Student: The target is an alpha/beta hydrolase with this sequence: MRANSIGSYFTLLSFSGEPLEQCLLVSPLVDMERTIDNLMHWAGVTEERLEREKLIDTDFGQKLSWKYLSYVRSHRIDGWNTPTFILRAKKDELIDEDTVINFSNRFGCKLTVTNGGEHWFHTPEQLSILCQWEVQSLNQHNFN

The starting design is a 68-residue minibinder: LREALKRLFRAALFFFPGEVDEDVVERLVDEAERNGGTYTFPPPKPKSNSRPARLVYQLLYFTITVSQ

Backbone model:
Amino acid sequence: MRANSIGSYFTLLSFSGEPLEQCLLVSPLVDMERTIDNLMHWAGVTEERLEREKLIDTDFGQKLSWKYLSYVRSHRIDGWNTPTFILRAKKDELIDEDTVINFSNRFGCKLTVTNGGEHWFHTPEQLSILCQWEVQSLNQHNFN
Amino acid sequence: LREALKRLFRAALFFFPGEVDEDVVERLVDEAERNGGTYTFPPPKPKSNSRPARLVYQLLYFTITVSQ
């Protein structure tokens, strides 16, 4: 399994009880509650208002949902046993570094922090960093 | 594997747009279980060009790769 950003949260939640060989996570969102809290602050939305109104439009195109916040609170990631490799850009402004470090320490993930890159690895140079990390991670897992 | 893939695609589709079409879930699960693959989920276009709007778009754009 490989996932990035918010897809990492969906992967962690869905496969926590599944015997995967390995998991590769890029710029991973590992603390969805922190992320929703940050989005609410950026939109100027209080929890009281979100609970009252249920669904609130935002400037960033994604609606804030009371139903989804409630879902996230009832579906915390309580265990993770899959061998996991994480790539984070040092300059990633979207995923708080402490959430990734704490997750990595809690579940024994191998965290790689690169000075080159950003939340979305997309330039030829950034994609080279991503590819090199992926190859190295797969080789470490498959080493006899 | 199949039940975990169902949970994954339900979670992704529930977040965007917040309702889940089970026929879509079943088709995605069938394809992923049979062939693996890469699945991309672009978020809605931002309504403004503000810094928070640009950042949220990047946060919500994601790809999942399932190995065979």
């Amino acid at each position: 399994m490989r996932a990035n950003s918010i897809g990492s949260y969906f992967t962690l939640l869905s496969f926590s009880g599944e015997p995967l060989e390995q998991c590769l996570l890029v710029s991973p969102l590992v603390d969805m509650e922190r992320t929703i809290d940050n989005l609410m602050h950026w939109a100027g939305v209080t929890e009281e208002r979100l609970e009252r109104e249920k669904l609130i439009d935002t400037d960033f195109g994604q609606k804030l949902s009371w139903k989804y916040l409630s879902y996230v609170r009832s579906h915390r990631i309580d265990g993770w046993n899959t061998p996991t490799f994480i790539l984070r850009a040092k300059k990633d402004e979207l995923i708080d570094e402490d959430t990734v470090i704490n997750f990595s320490n809690r579940f024994g993930c191998k965290l790689t922090v690169t000075n080159g890159g950003e939340h979305w690895f997309h330039t030829p140079e950034q994609l080279s960093i991503l590819c090199q990390w992926e190859v190295q991670s797969l080789n470490q897992h498959n080493f006899n | 594997l199949r039940e975990a893939l169902k949970r994954l695609f339900r979670a992704a589709l529930f977040f965007f747009p917040g309702e889940v079409d089970e026929d879509v879930v079943e088709r995605l699960v069938d394809e992923a279980e049979r062939n693996g693959g890469t699945y991309t989920f672009p978020p809605p276009k931002p309504k403004s060009n503000s810094r928070p709007a640009r950042l949220v778009y990047q946060l919500l754009y994601f790809t999942i790769t399932v190995s065979q």

Where do they meet?

Tutor: The binder's first helix lies against the target's F10, S14, F15 and Y68. Its third helix covers the target's W42, F60 and L94, and its second strand pairs with the target's N-terminal strand at R2 and N4. The structures and binding effects we discuss may be plausible, but all are computed rather than measured.

Student: The first round changes the binder with F16L in the first helix and L59F in the third. How does it fare?

Tutor: It ranks worse than the start, which remains the running best. L16 only grazes the target's Q62, where F16 rested. F59 keeps the target's L29 and L94, loses I95, and reaches T35, L39 and H119. The ring may fit less well than leucine despite its reach, though either change could be responsible.

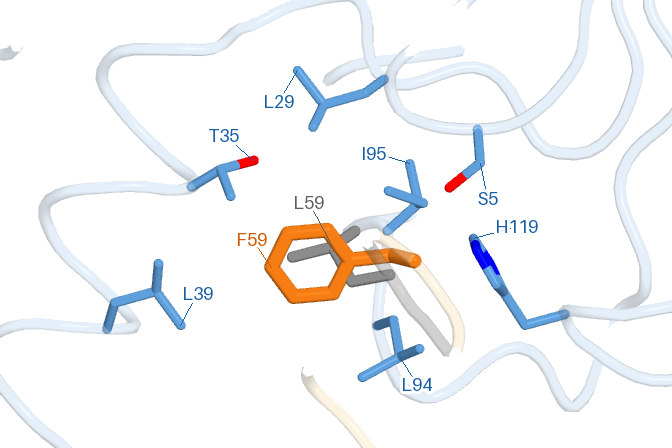
L59F among the target's L29, T35, L39, L94, I95 and H119, with the old side chain gray, the new one orange and target residues blue. These views use one predicted model apiece and draw its polar contacts as dashes; the text follows the consensus of the predictions, so the two can differ.

Student: What about L59K alone?

Tutor: That is expected to hurt, so the start stays. Lysine touches the target's T35 and L94 and hydrogen-bonds to the L94 backbone, but gives up L29 and I95. A new hydrogen bond probably cannot repay the cost of putting a charge among these greasy side chains.

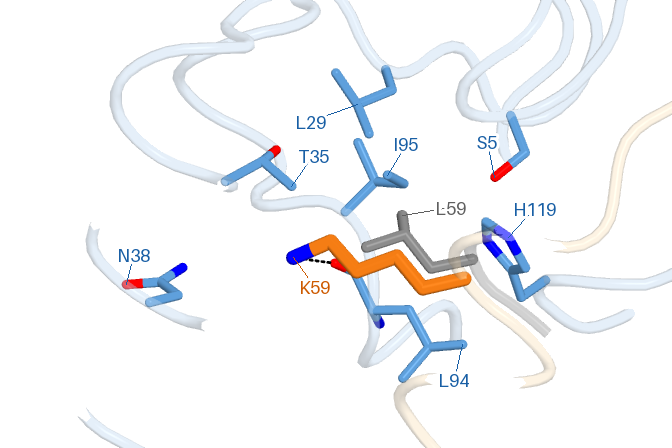
L59K near the target's L29, T35, L94 and I95.

Student: Next come F16M and, in the second strand, F62P.

Tutor: The pair ranks far worse and is dropped. No reliable bound arrangement emerges, so there are no new contacts to read. The binder's F62 had nestled against the target's N4, I6, G7 and F10. Proline removes that ring and a backbone NH, which could upset the strand, but F16M may contribute too.

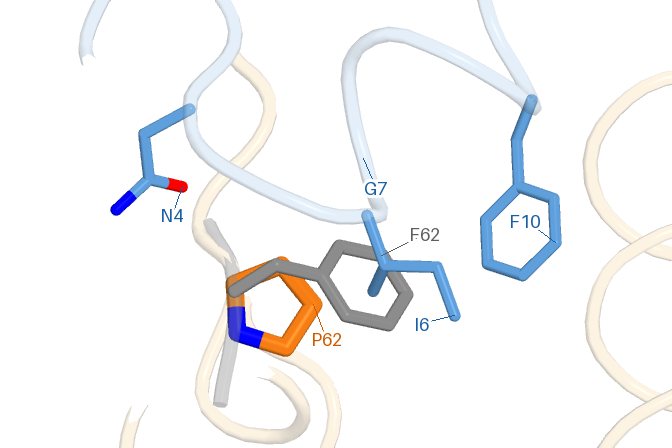
F62P with the target's N4, I6, G7 and F10.

Student: And L28N, in the second helix?

Tutor: It outperforms the start in silico and becomes the running best. Neither side chain makes lasting contact with the target. Elsewhere, the binder's L8 gains the target's T11 and its I64 gains M1 and A3, while other contacts fade. The binder may settle differently, but the contacts give no clear explanation.

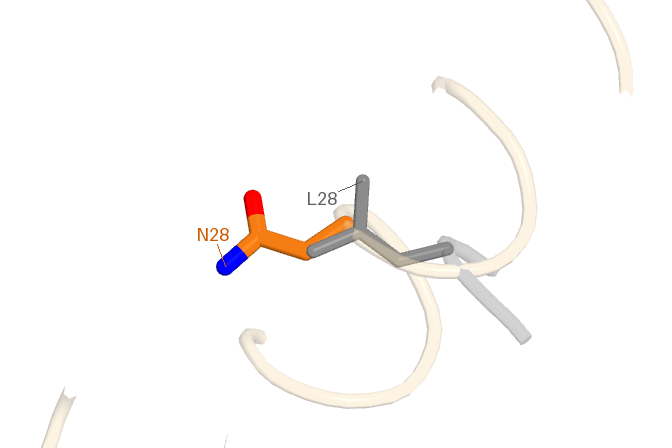
L28N, with no target residue close enough to draw.

Student: What happens with L8F in the first helix and P52R in the third?

Tutor: Together they are predicted to bind better, and both carry forward. F8 retains the target's F10, T11 and F15 and adds G7, though a backbone hydrogen bond to S14 goes. Glycine leaves room that a ring can plausibly fill. Where P52 only brushed the target's W42, R52 lies against it and hydrogen-bonds to its backbone. Neither change can claim the credit alone.

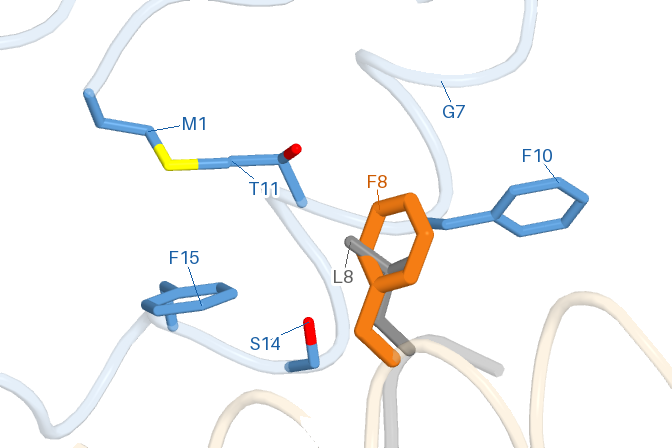
L8F beside the target's G7, F10, T11 and F15.

Student: Suppose we combine E33D, in the second helix, with R52P.

Tutor: That ranks far worse, and the running best stands. Position 33 stays off the interface. P52 still touches the target's W42 but loses the hydrogen bond, and the binder's Q58 leaves the target's W120. Proline's short, rigid ring may suit this spot poorly, although aspartate could also weaken the second helix.

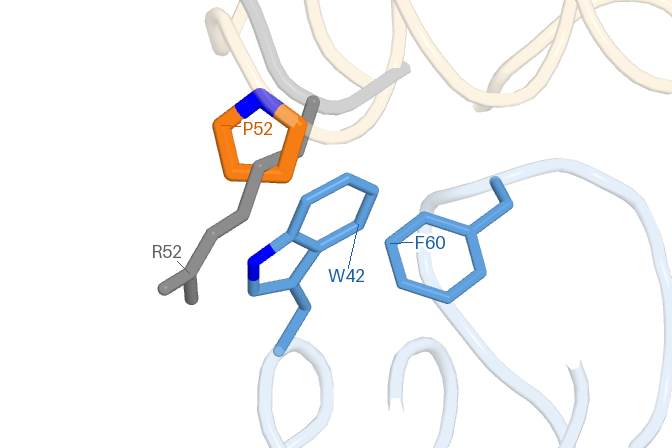
R52P by the target's W42 and F60.

Student: How about two loop changes, P42E and K47P?

Tutor: They are expected to help, giving a new running best. The binder's position 42 makes no lasting contact either way. K47 has by now lost its starting contacts, whereas P47 sits against the target's F60 and G61. Proline may offer a compact nonpolar surface while stiffening the loop, though its effect is not separated from P42E.

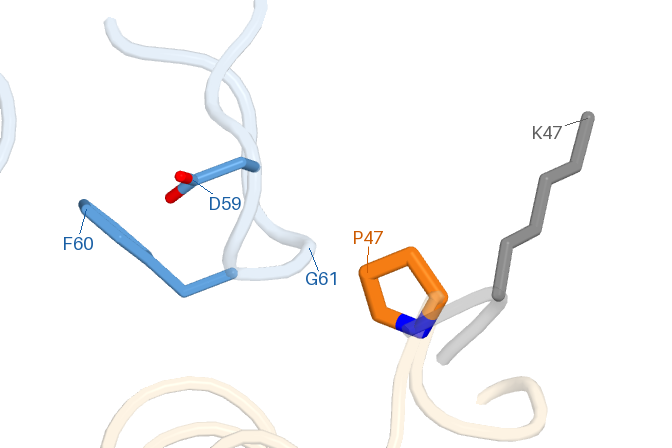
K47P alongside the target's D59, F60 and G61.

Student: Now R52P comes with V24E, in the second helix.

Tutor: This version underperforms in silico and is set aside. Position 24 does not engage the target. P52 keeps the target's W42 and F60 but lacks arginine's hydrogen bond, and the binder's Q58 again parts from the target's W120. That repetition points toward position 52 without clearing V24E.

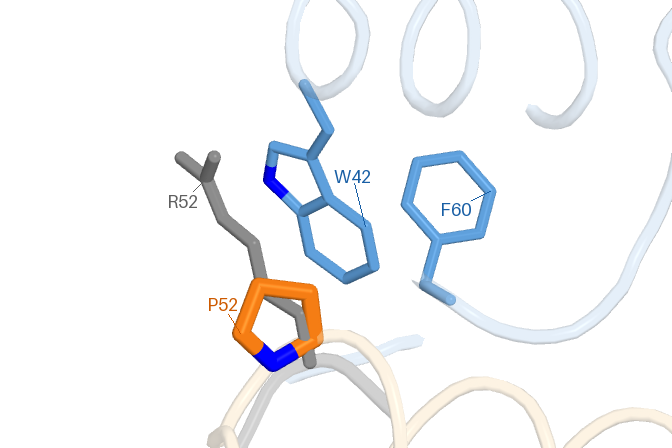
R52P near the target's W42 and F60.

Student: And R52P with the loop change G36P?

Tutor: It is predicted to bind far worse, so neither is kept. Position 36 stays clear of the target, and the same hydrogen bond and W120 contact disappear. The binder's F8 also loses the target's G7, and its F15 loses Q62. Falling with three different partners makes P52 a likely liability, while replacing flexible glycine could add strain.

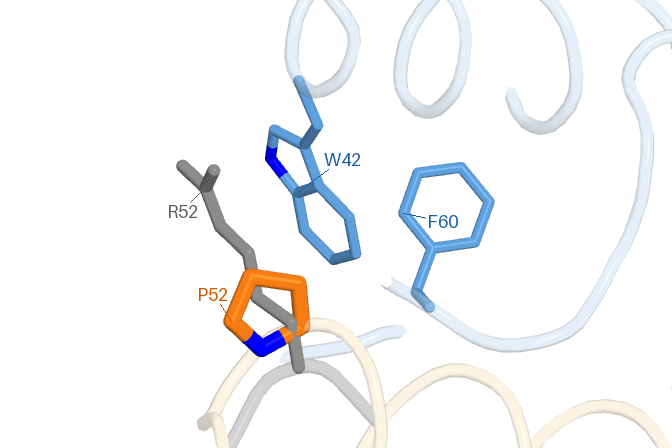
R52P with the target's W42 and F60.

Student: What does K45R do in the loop?

Tutor: The ranking hardly moves, and K45 stays. Neither residue holds on to the target, and both are long and positively charged, so little difference is unsurprising.

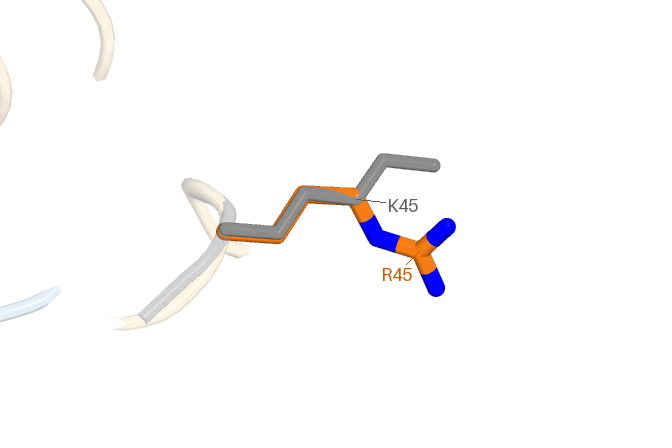
K45R, with no target residue near enough to show.

Student: Next are F15L in the first helix and T65E in the second strand.

Tutor: They come out about level with the running best and are not adopted. The binder's L15 keeps the target's F10 and Y68 but no longer reaches I6, M32 or Q62. E65 preserves the backbone pairing with the target's R2 and adds a salt bridge to it. A gain may offset a loss, or both may matter little.

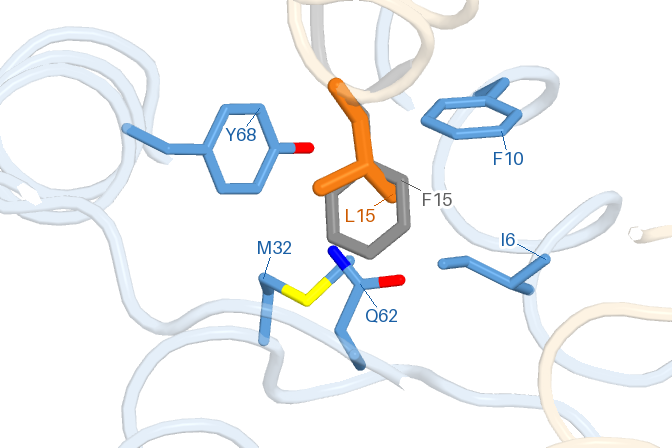
F15L among the target's I6, F10, M32, Q62 and Y68.

Student: And K6R, in the first helix?

Tutor: It makes no appreciable difference in silico, so K6 remains. The charge is preserved, and neither side chain has a stable partner on the target.

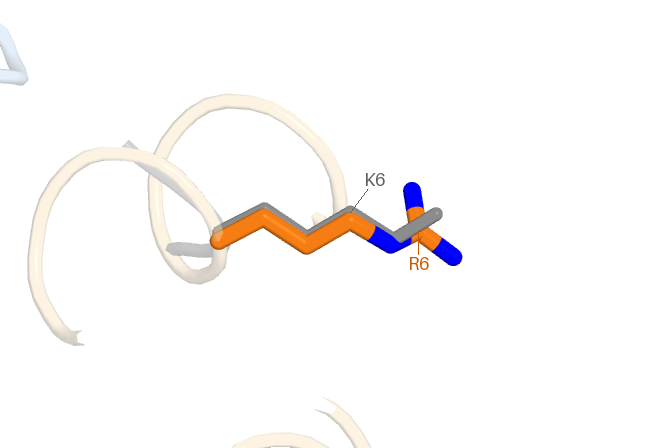
K6R, with no target residue within drawing range.

Student: What if we make P47W and R52F?

Tutor: The design ranks worse, and we keep the running best. W47 merely skims the target's T58, D59 and G61, losing proline's contact with F60. F52 touches the target's W42 and F60 without the hydrogen bond, and the W120 contact goes too. Either ring may be too bulky to seat well, even beside aromatic partners.

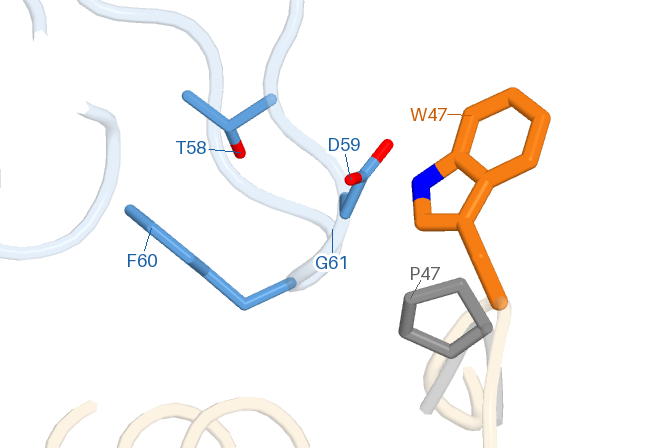
P47W near the target's T58, D59, F60 and G61.

Student: How do A12P in the first helix and V56A in the third fare?

Tutor: They are expected to hurt badly and go no further. P12 adds the target's L13 and Y71 to F10, but the binder's A4, L5 and F8 lose contacts with the target's E18, F15 and G7, respectively. That suggests proline distorts the helix. A56 still meets the target's F60, though with less nonpolar surface, and may share the blame.

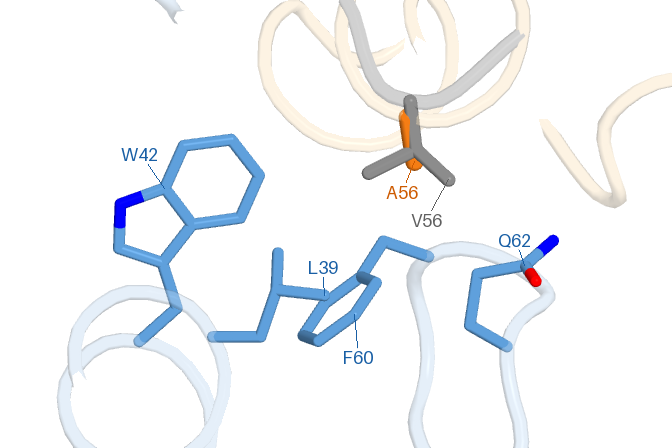
V56A beside the target's L39, W42, F60 and Q62.

Student: Then F14H, in the first helix, with R52M?

Tutor: The pair ranks about the same, leaving the running best in place. H14 keeps the target's Y68 and Y71 but loses K67. M52 lies against the target's W42 and F60 with no hydrogen bond. Unless F14H compensates, that bond looks dispensable, and a long, flexible side chain may be what matters at 52.

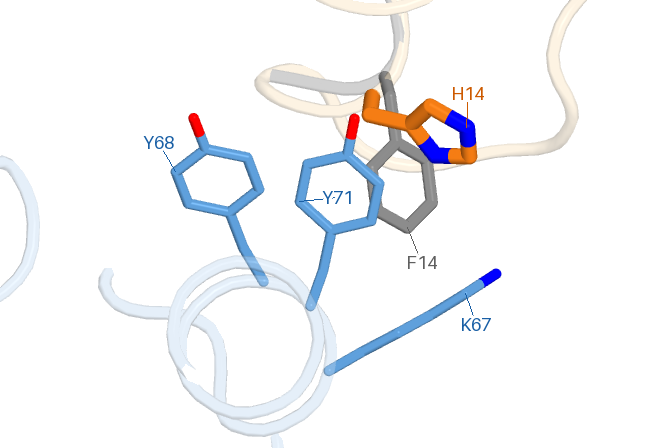
F14H with the target's K67, Y68 and Y71.

Student: What about R7F in the first helix and L55F in the third?

Tutor: Binding is predicted to be worse, so both are left behind. F7 touches the target's L13 and S14 but forfeits arginine's salt bridge to E18 and hydrogen bond to the S14 backbone. F55 meets the same target residues as leucine, W42, E93 and L94, while the binder's nearby Q58, L59 and L60 lose contacts. Lost polar pairing and crowding are both plausible causes.

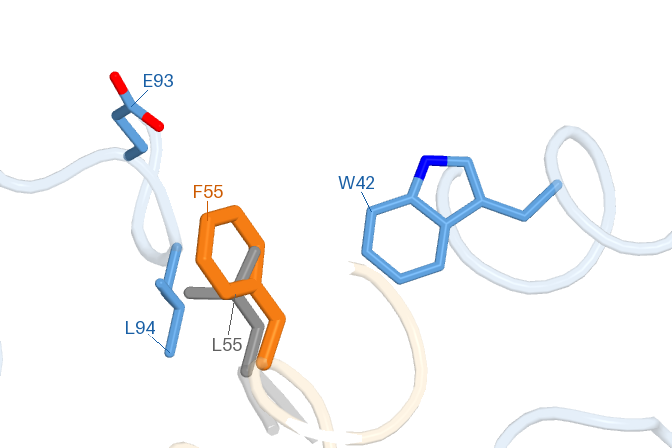
L55F against the target's W42, E93 and L94.

Student: And P17N, at the end of the first helix, with N49G in a loop?

Tutor: This combination outperforms the running best in silico and replaces it. Neither position holds the target directly. However, the binder's G18 gains a backbone hydrogen bond to the target's K67, its A11 meets F10, and its V56 regains W42. A freer backbone may let these neighbors settle, though the two changes cannot be told apart.

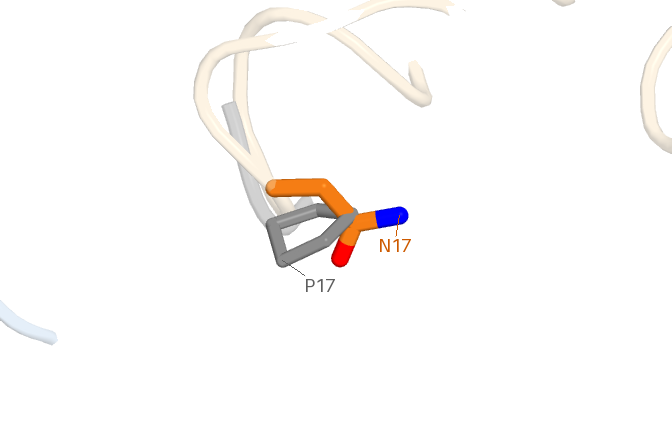
P17N, with no target residue close enough to appear.

Student: Which design is best overall?

Tutor: That last one, which ranks far better than the start and has a confidently predicted interface. It carries L8F, P17N, L28N, P42E, K47P, N49G and P52R: LREALKRFFRAALFFFNGEVDEDVVERNVDEAERNGGTYTFEPPKPPSGSRRARLVYQLLYFTITVSQ

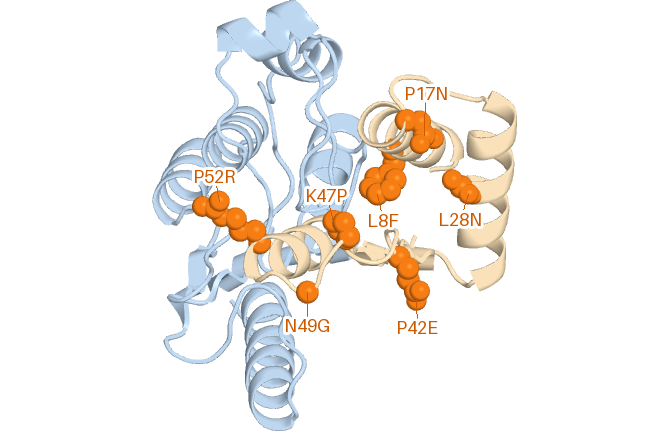
The whole final complex, with the target pale blue, the binder pale orange and side chains that differ from the start as orange spheres.

Student: So what does this target want from a binder?

Tutor: The predictions favor nonpolar coverage with polar contacts alongside. Around the target's F10, the best design uses phenylalanines at binder positions 8, 15, 16 and 62, with alanines at 11 and 12. Its F14 meets the target's Y68 and Y71, and its R7 pairs with E18. Histidine at 14 and leucine at 15 appear tolerable, each judged within a pair.

Across the target's W42, F60 and L94, they favor compact P47, a long, flexible residue at 52, and aliphatic L55, V56 and L59 on the binder. Its R51 pairs with the target's E93, and the backbone of its T63 and T65 hydrogen-bonds to the target's N4 and R2.

They disfavor lysine at binder position 59 and, on evidence from paired changes, proline at 12, 52 or 62 and aromatic rings at 7, 47, 52, 55 or 59. Positions off the interface deserve attention too, as N28 shows, and extra contacts alone do not promise better predicted binding.